Interviewer: The target is a STAS-like domain-containing protein, with this sequence: MSAEALILSEVEMVRDDTAHAVTPPKGFYGTRSRAFEFRDQIEHLLDSEAQRIIIEFDGVSATQSFIDELLGVLIVHRGAETVRRLVFKGCSDDLKAIIGFVLNDRIEQLEDANAMRSRH

The binder is a nanobody that starts as: EVQLVESGGGLVQAGGSLRLSCAASGFLFEISVFGWYRQAPGKQRVVVASIGAFDRTDYPDSVKGRFTISRDNAKNTVYLQMNSLKPEDTAVYYCAKIYVRDLDEPSHWGQGTQVTVSS

A model of the two together, with the target as the first chain:
């Protein structure tokens, strides 16, 4: 088992009996519509008892649009803390850059919206 | 509320080493982008290291090989290890949280910590 499975956060070495996986087939994902079924899978698991949701990206390349629909829209709808329940496994360097940008961009969006509301 | 507090500055002899720390709070630390900046007297504040998601790092040529940025997600702390220090490294050093939407204008700054390198 490789430490690469826990890319975005430091995770304790615990038994994986509370983890569930979403594994897009290997290939290229270029459009937002390609993300719908996988986001639905993630959302279903988030509504279940799952503590961690593993998203397996081994062999997957994708555009920013696909990643934003899969992950960006997800955290806008469910809140930024949702990121702590996600584990990104098998990412290429290009995909790491895209995921990092998308998550930070959307979290910054949410932070700015909250700051505007909190001023009063 | 985002807060960044630097520590570890001081006086050091040329050729020496120093490690700066930046305690961060109030956001999702583990995915955030951070930078170390420095400002020498009479000069503009410039970046000397950055670290982003998946611990991807970048450095300007002036410090590459001498400075190392890192972070400890369990402690919500960003570090700058500075080796082979030179008098021209003398500056106030700032930790900053960087927006990916505008990499030239960090969103939040620490108070700064003075580093003085004597010849």

Where do they meet?

Designer: Mostly along target helices spanning A80 to R84 and D93 to D112. Numbering runs sequentially along each chain, without an antibody scheme. All structures and outcomes here are computed predictions, not laboratory measurements.

In the binder's CDR1 loop, L28 rests on target A80 and R84, E30 pairs with R84, and I31 meets target L8, L103 and I107. From CDR2, F54 and R56 lie around target K96 and A97. From CDR3, K97, Y99, V100 and R101 face the target's acidic D105, E108, E111 and D112.

Interviewer: Call the best design so far the parent sequence. How does the first round, E30Q+K97T, compare with it?

Designer: The pair is expected to hurt badly. Binder E30 and K97 form salt bridges with target R84 and E111, and both replacements are uncharged. The variant has no reliable placement on the target, and neither substitution can be blamed alone.

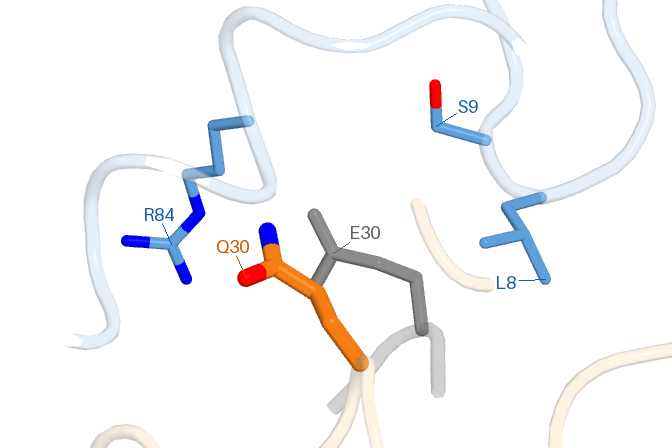
E30Q is overlaid on the parent pose near target L8, S9 and R84, with the old side chain gray, the new one orange and target residues blue. Throughout, dashed lines are the polar contacts of just the one model drawn; the text counts only contacts that most of the models share.

Interviewer: What about I31L in CDR1?

Designer: It is computed to be unfavorable. Leucine keeps the backbone hydrogen bond to target N104 and still meets L8 and I107, but trades L103 for I7 and V83. The side chains are equal in size, so their branching probably matters.

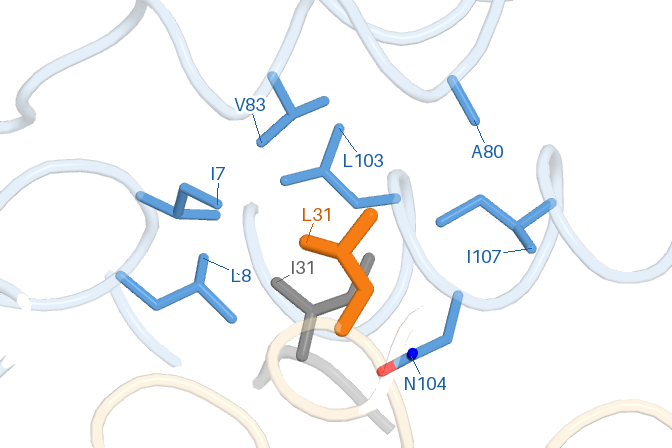
I31L is shown among target I7, L8, V83, L103, N104 and I107.

Interviewer: And A53S+V100W?

Designer: Together they are strongly unfavorable in the computation, which yields no dependable pose. Binder A53 only grazes target L8 and G100, while V100 sits against target F101, N104 and D105. Tryptophan may be too bulky there, though its effect is not separated from the serine's.

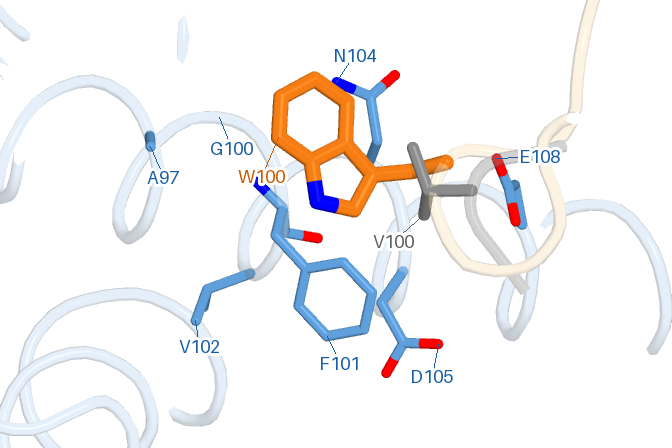
V100W is overlaid on the parent pose beside target F101, N104, D105 and E108.

Interviewer: What does V100N do?

Designer: It is expected to hurt. The backbone hydrogen bond to target E108 survives, but valine's packing against F101, N104 and D105 disappears. A polar amide seems a poor replacement for a compact, nonpolar group on this helix face.

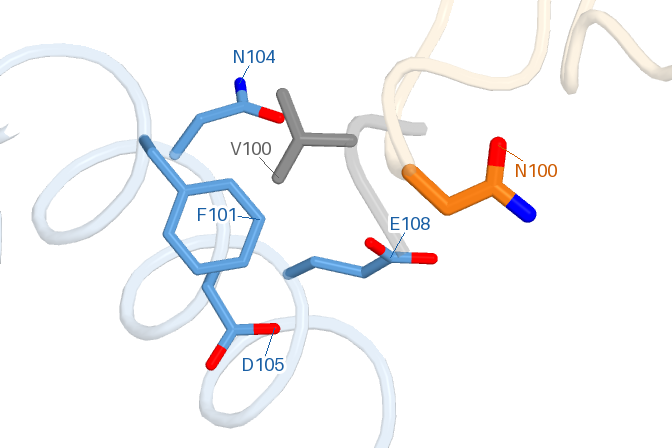
V100N appears with target F101, N104, D105 and E108.

Interviewer: How does S32A+Y99K fare?

Designer: This pair is expected to help, and both substitutions enter the parent sequence. Binder residue 32 just brushes target N104 either way. At 99, lysine keeps tyrosine's contact with target E108 but loses its hydrogen bond to D112. Positive charge plausibly suits that acidic patch, although either change could supply the gain.

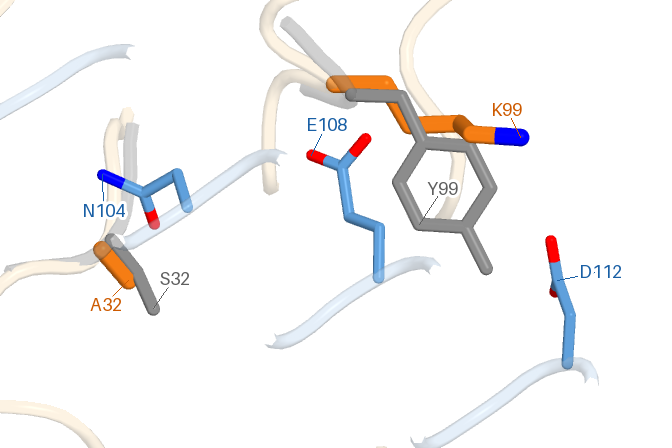
S32A+Y99K is shown with target N104, E108 and D112.

Interviewer: What happens with I31L on this new background?

Designer: Again it is computed to be unfavorable. Leucine retains target L103, I107 and the backbone bond to N104, but gives up packing against N104 and reaches L6 and V83. Binder L28 also picks up target I107. The added contacts apparently cannot replace isoleucine's fit.

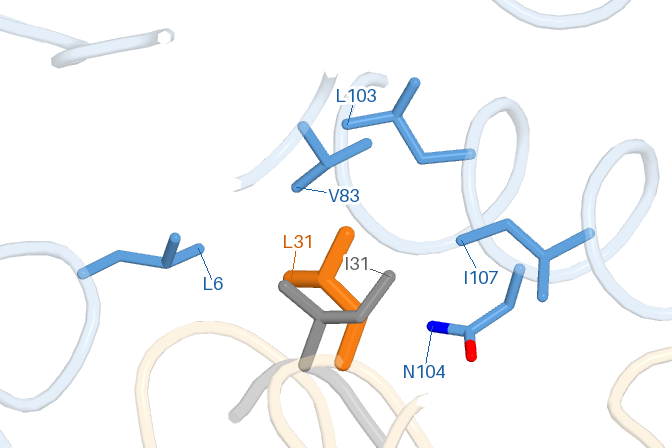
I31L sits among target L6, V83, L103, N104 and I107.

Interviewer: And F34L, also in CDR1?

Designer: It is computed to be favorable and is carried forward. Neither side chain keeps a consistent contact with the target, so the interface does not explain this. An effect on the nanobody's own packing is possible.

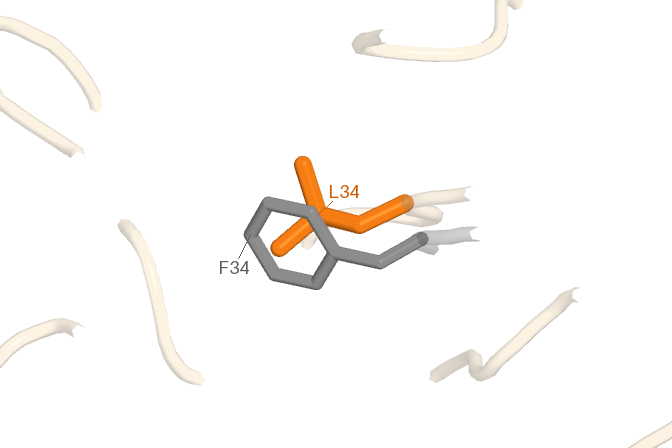
F34L is shown with no target residue near enough to draw.

Interviewer: What about F54V in CDR2?

Designer: It is expected to hurt a great deal. Phenylalanine lies against target L6, F88, K96 and I99, whereas valine reaches only K96 and A97. The binder shifts, gaining some contacts through I31 and R101 but losing E30's bridge to target R84 and I31's contact with target I107. The large ring probably anchors the pose.

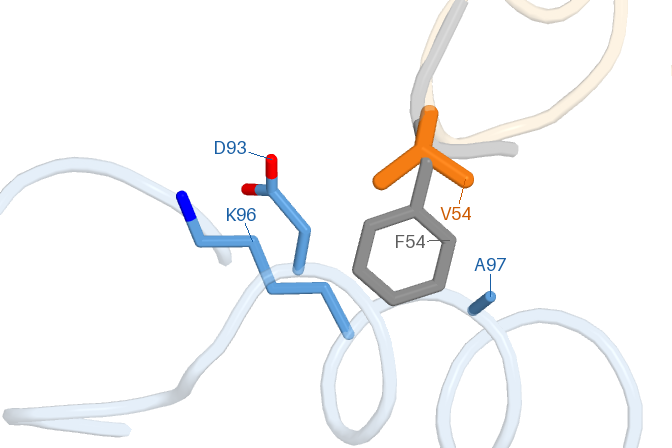
F54V is shown near target D93, K96 and A97, with the old binder overlaid on the new pose.

Interviewer: What comes of reversing a charge with E30K?

Designer: The computed effect is about neutral, so E30 stays. The salt bridge to target R84 gives way to packing against V83 and a hydrogen bond to its backbone, while binder F54 gains target C91. These contacts may offset the lost bridge.

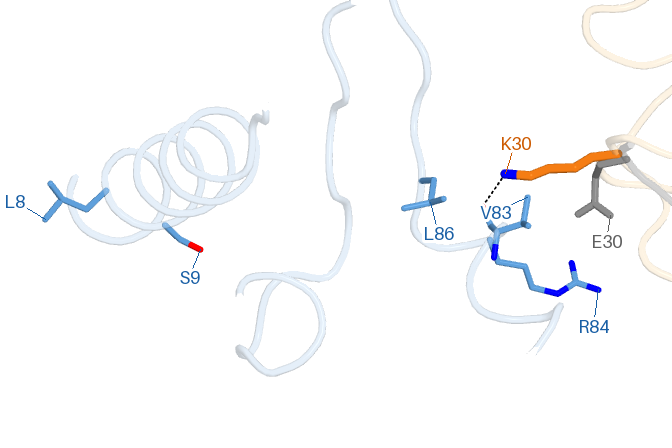
E30K appears beside target V83, R84 and L86.

Interviewer: How about F54Y+K97R?

Designer: The combination is computed to be unfavorable. Arginine preserves the bridge to target E111. Tyrosine keeps target K96 but leaves L6, F88 and I99 for A3, and the binder moves. Its hydroxyl may suit that nonpolar patch poorly, but this round does not isolate it.

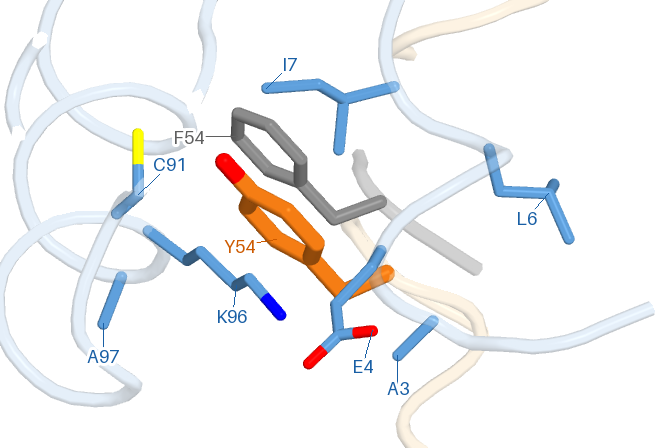
F54Y is shown with target A3, L6, C91 and K96.

Interviewer: What does L28F do in CDR1?

Designer: It is expected to help, and joins the parent sequence. Leucine touches target V83 and R84. Phenylalanine keeps both and adds A80, I107 and a backbone hydrogen bond to E111. Elsewhere, binder I31 gains packing against target N104, and binder K99 forms a salt bridge with target D112. The ring seems to span the two helices better.

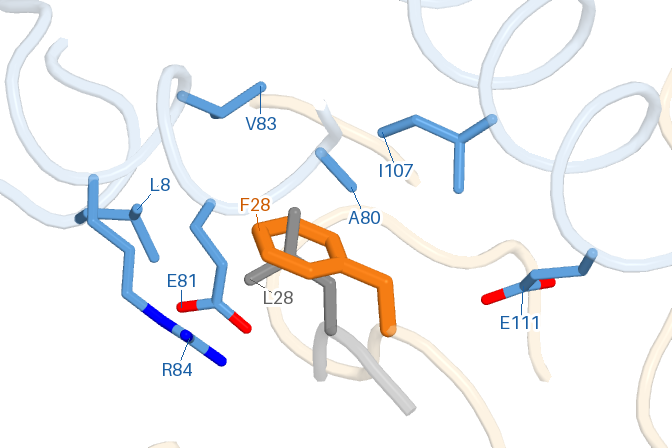
L28F lies among target A80, V83, R84, I107 and E111.

Interviewer: And F28V at that position?

Designer: That substitution is expected to hurt. Of the ring's partners, valine retains only target A80, presumably because it is too short. Binder K97 gains a bridge to target E111, which does not make up the difference.

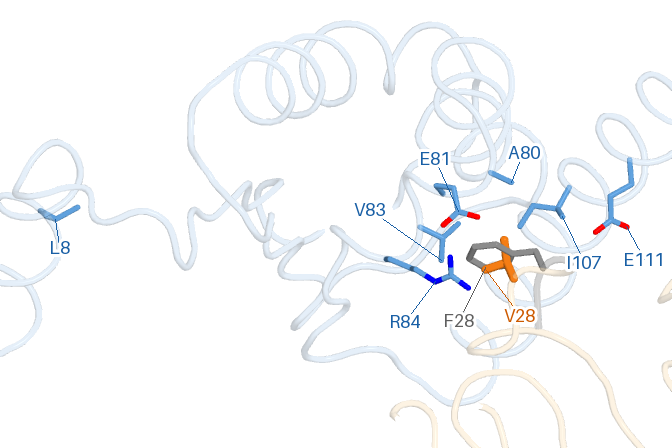
F28V is shown with target A80, V83, R84, I107 and E111.

Interviewer: How does A32W compare?

Designer: It is computed to be highly unfavorable. Alanine only skims target N104, while tryptophan presses against E108 and E111. Binder I31 and K97 gain contacts, but F28 loses its backbone bond to target E111 and K99 comes away from target E108. The bulk appears to displace useful neighbors.

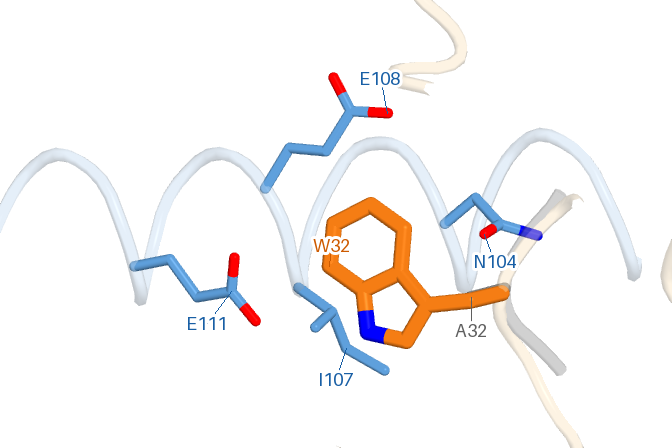
A32W appears with target N104, I107, E108 and E111.

Interviewer: What about R56S+V100L?

Designer: These are expected to hurt severely. Serine loses arginine's contact with target A97. Leucine holds only target N104, giving up F101, D105 and the backbone bond to E108, although binder A53 now settles against target G100. Both positions lose contacts, so either could be responsible.

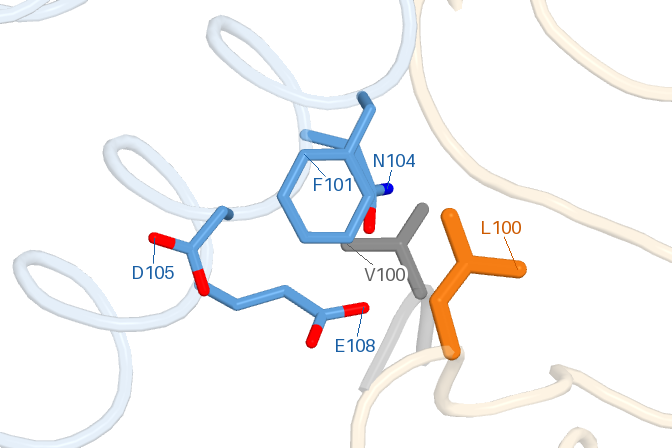
V100L is shown beside target F101, N104, D105 and E108.

Interviewer: And K99R in CDR3?

Designer: It is expected to make little difference, and the parent sequence keeps lysine. Both side chains lie against target E108 and bridge to D112, suggesting that either positive group serves.

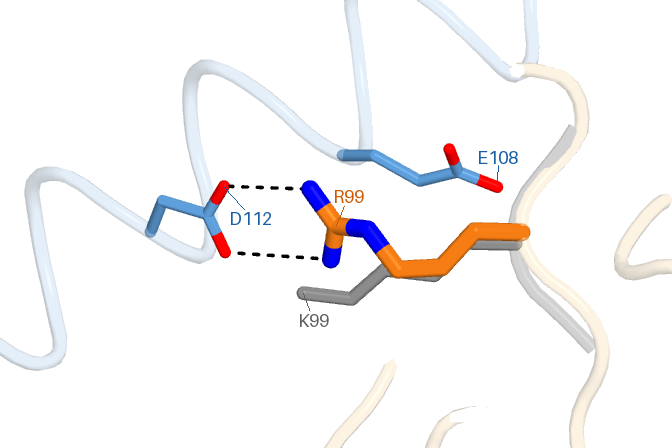
K99R faces target E108 and D112.

Interviewer: How does a round with F28L+I31L come out?

Designer: It is computed to be very unfavorable. Binder residue 28 keeps only target A80, and residue 31 exchanges packing against target L103 and N104 for L8 and V83. Binder V100 loses its backbone bond to target E108, though K97 gains the E111 bridge. This agrees with the separate comparisons, where leucine ranks lower at each position.

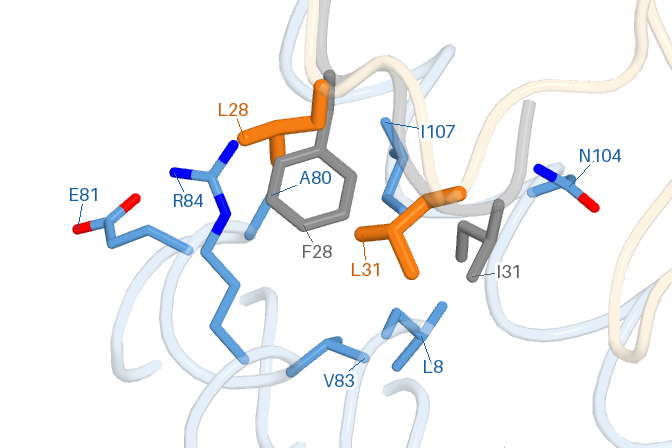
F28L+I31L is shown among target L8, A80, V83, R84, N104 and I107.

Interviewer: What does A53L do in CDR2?

Designer: It is expected to hurt greatly. Alanine lightly touches target G100 and N104, while leucine packs against I7, I99 and G100. Meanwhile binder F28 loses target V83, I31 loses target L103, and V100 loses its bond to target E108. The larger side chain may wedge the other loops out of place.

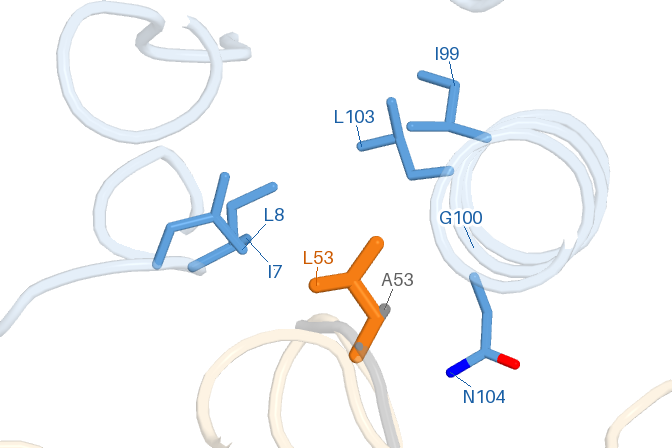
A53L appears with target I7, I99, G100, L103 and N104.

Interviewer: Which design ranks highest overall?

Designer: The one carrying L28F+S32A+F34L+Y99K. It is computed to be far more favorable than the start, with a confidently predicted interface. Its sequence is: EVQLVESGGGLVQAGGSLRLSCAASGFFFEIAVLGWYRQAPGKQRVVVASIGAFDRTDYPDSVKGRFTISRDNAKNTVYLQMNSLKPEDTAVYYCAKIKVRDLDEPSHWGQGTQVTVSS

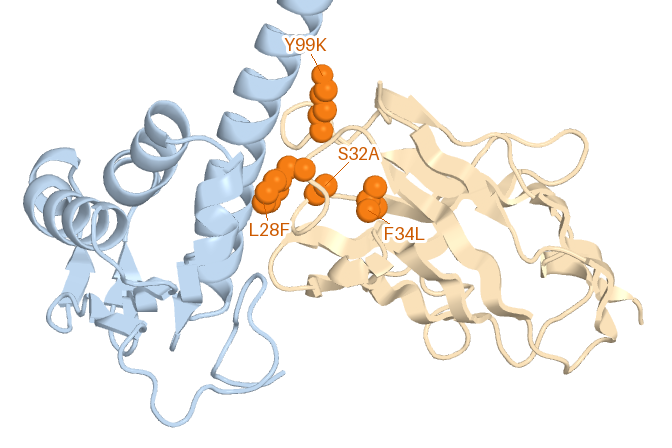
The whole final complex shows the target in pale blue, the binder in pale orange, and side chains that differ from the start as orange spheres.

Interviewer: So what does this target want from a binder?

Designer: The predictions favor nonpolar side chains of particular shapes. They put phenylalanine at binder 28, across target A80, V83, R84 and I107, and isoleucine at 31, against target L103, N104 and I107. Another phenylalanine at 54 meets target F88, K96 and I99, and valine at 100 meets target F101, N104 and D105.

Along the acidic stretch, the favored design offers positive charge: lysine at 99, or equally arginine, toward target D112, and R101 toward target D105, though R101 is never varied. Leucine is preferred over phenylalanine at 34, away from the contacts, and position 30 accepts glutamate or lysine.

The predictions argue against bulk at binder 32 and 53, smaller side chains at 28 and 54, leucine at 31 and asparagine at 100. New contacts seem to be worth little when they cost the fit of neighboring residues.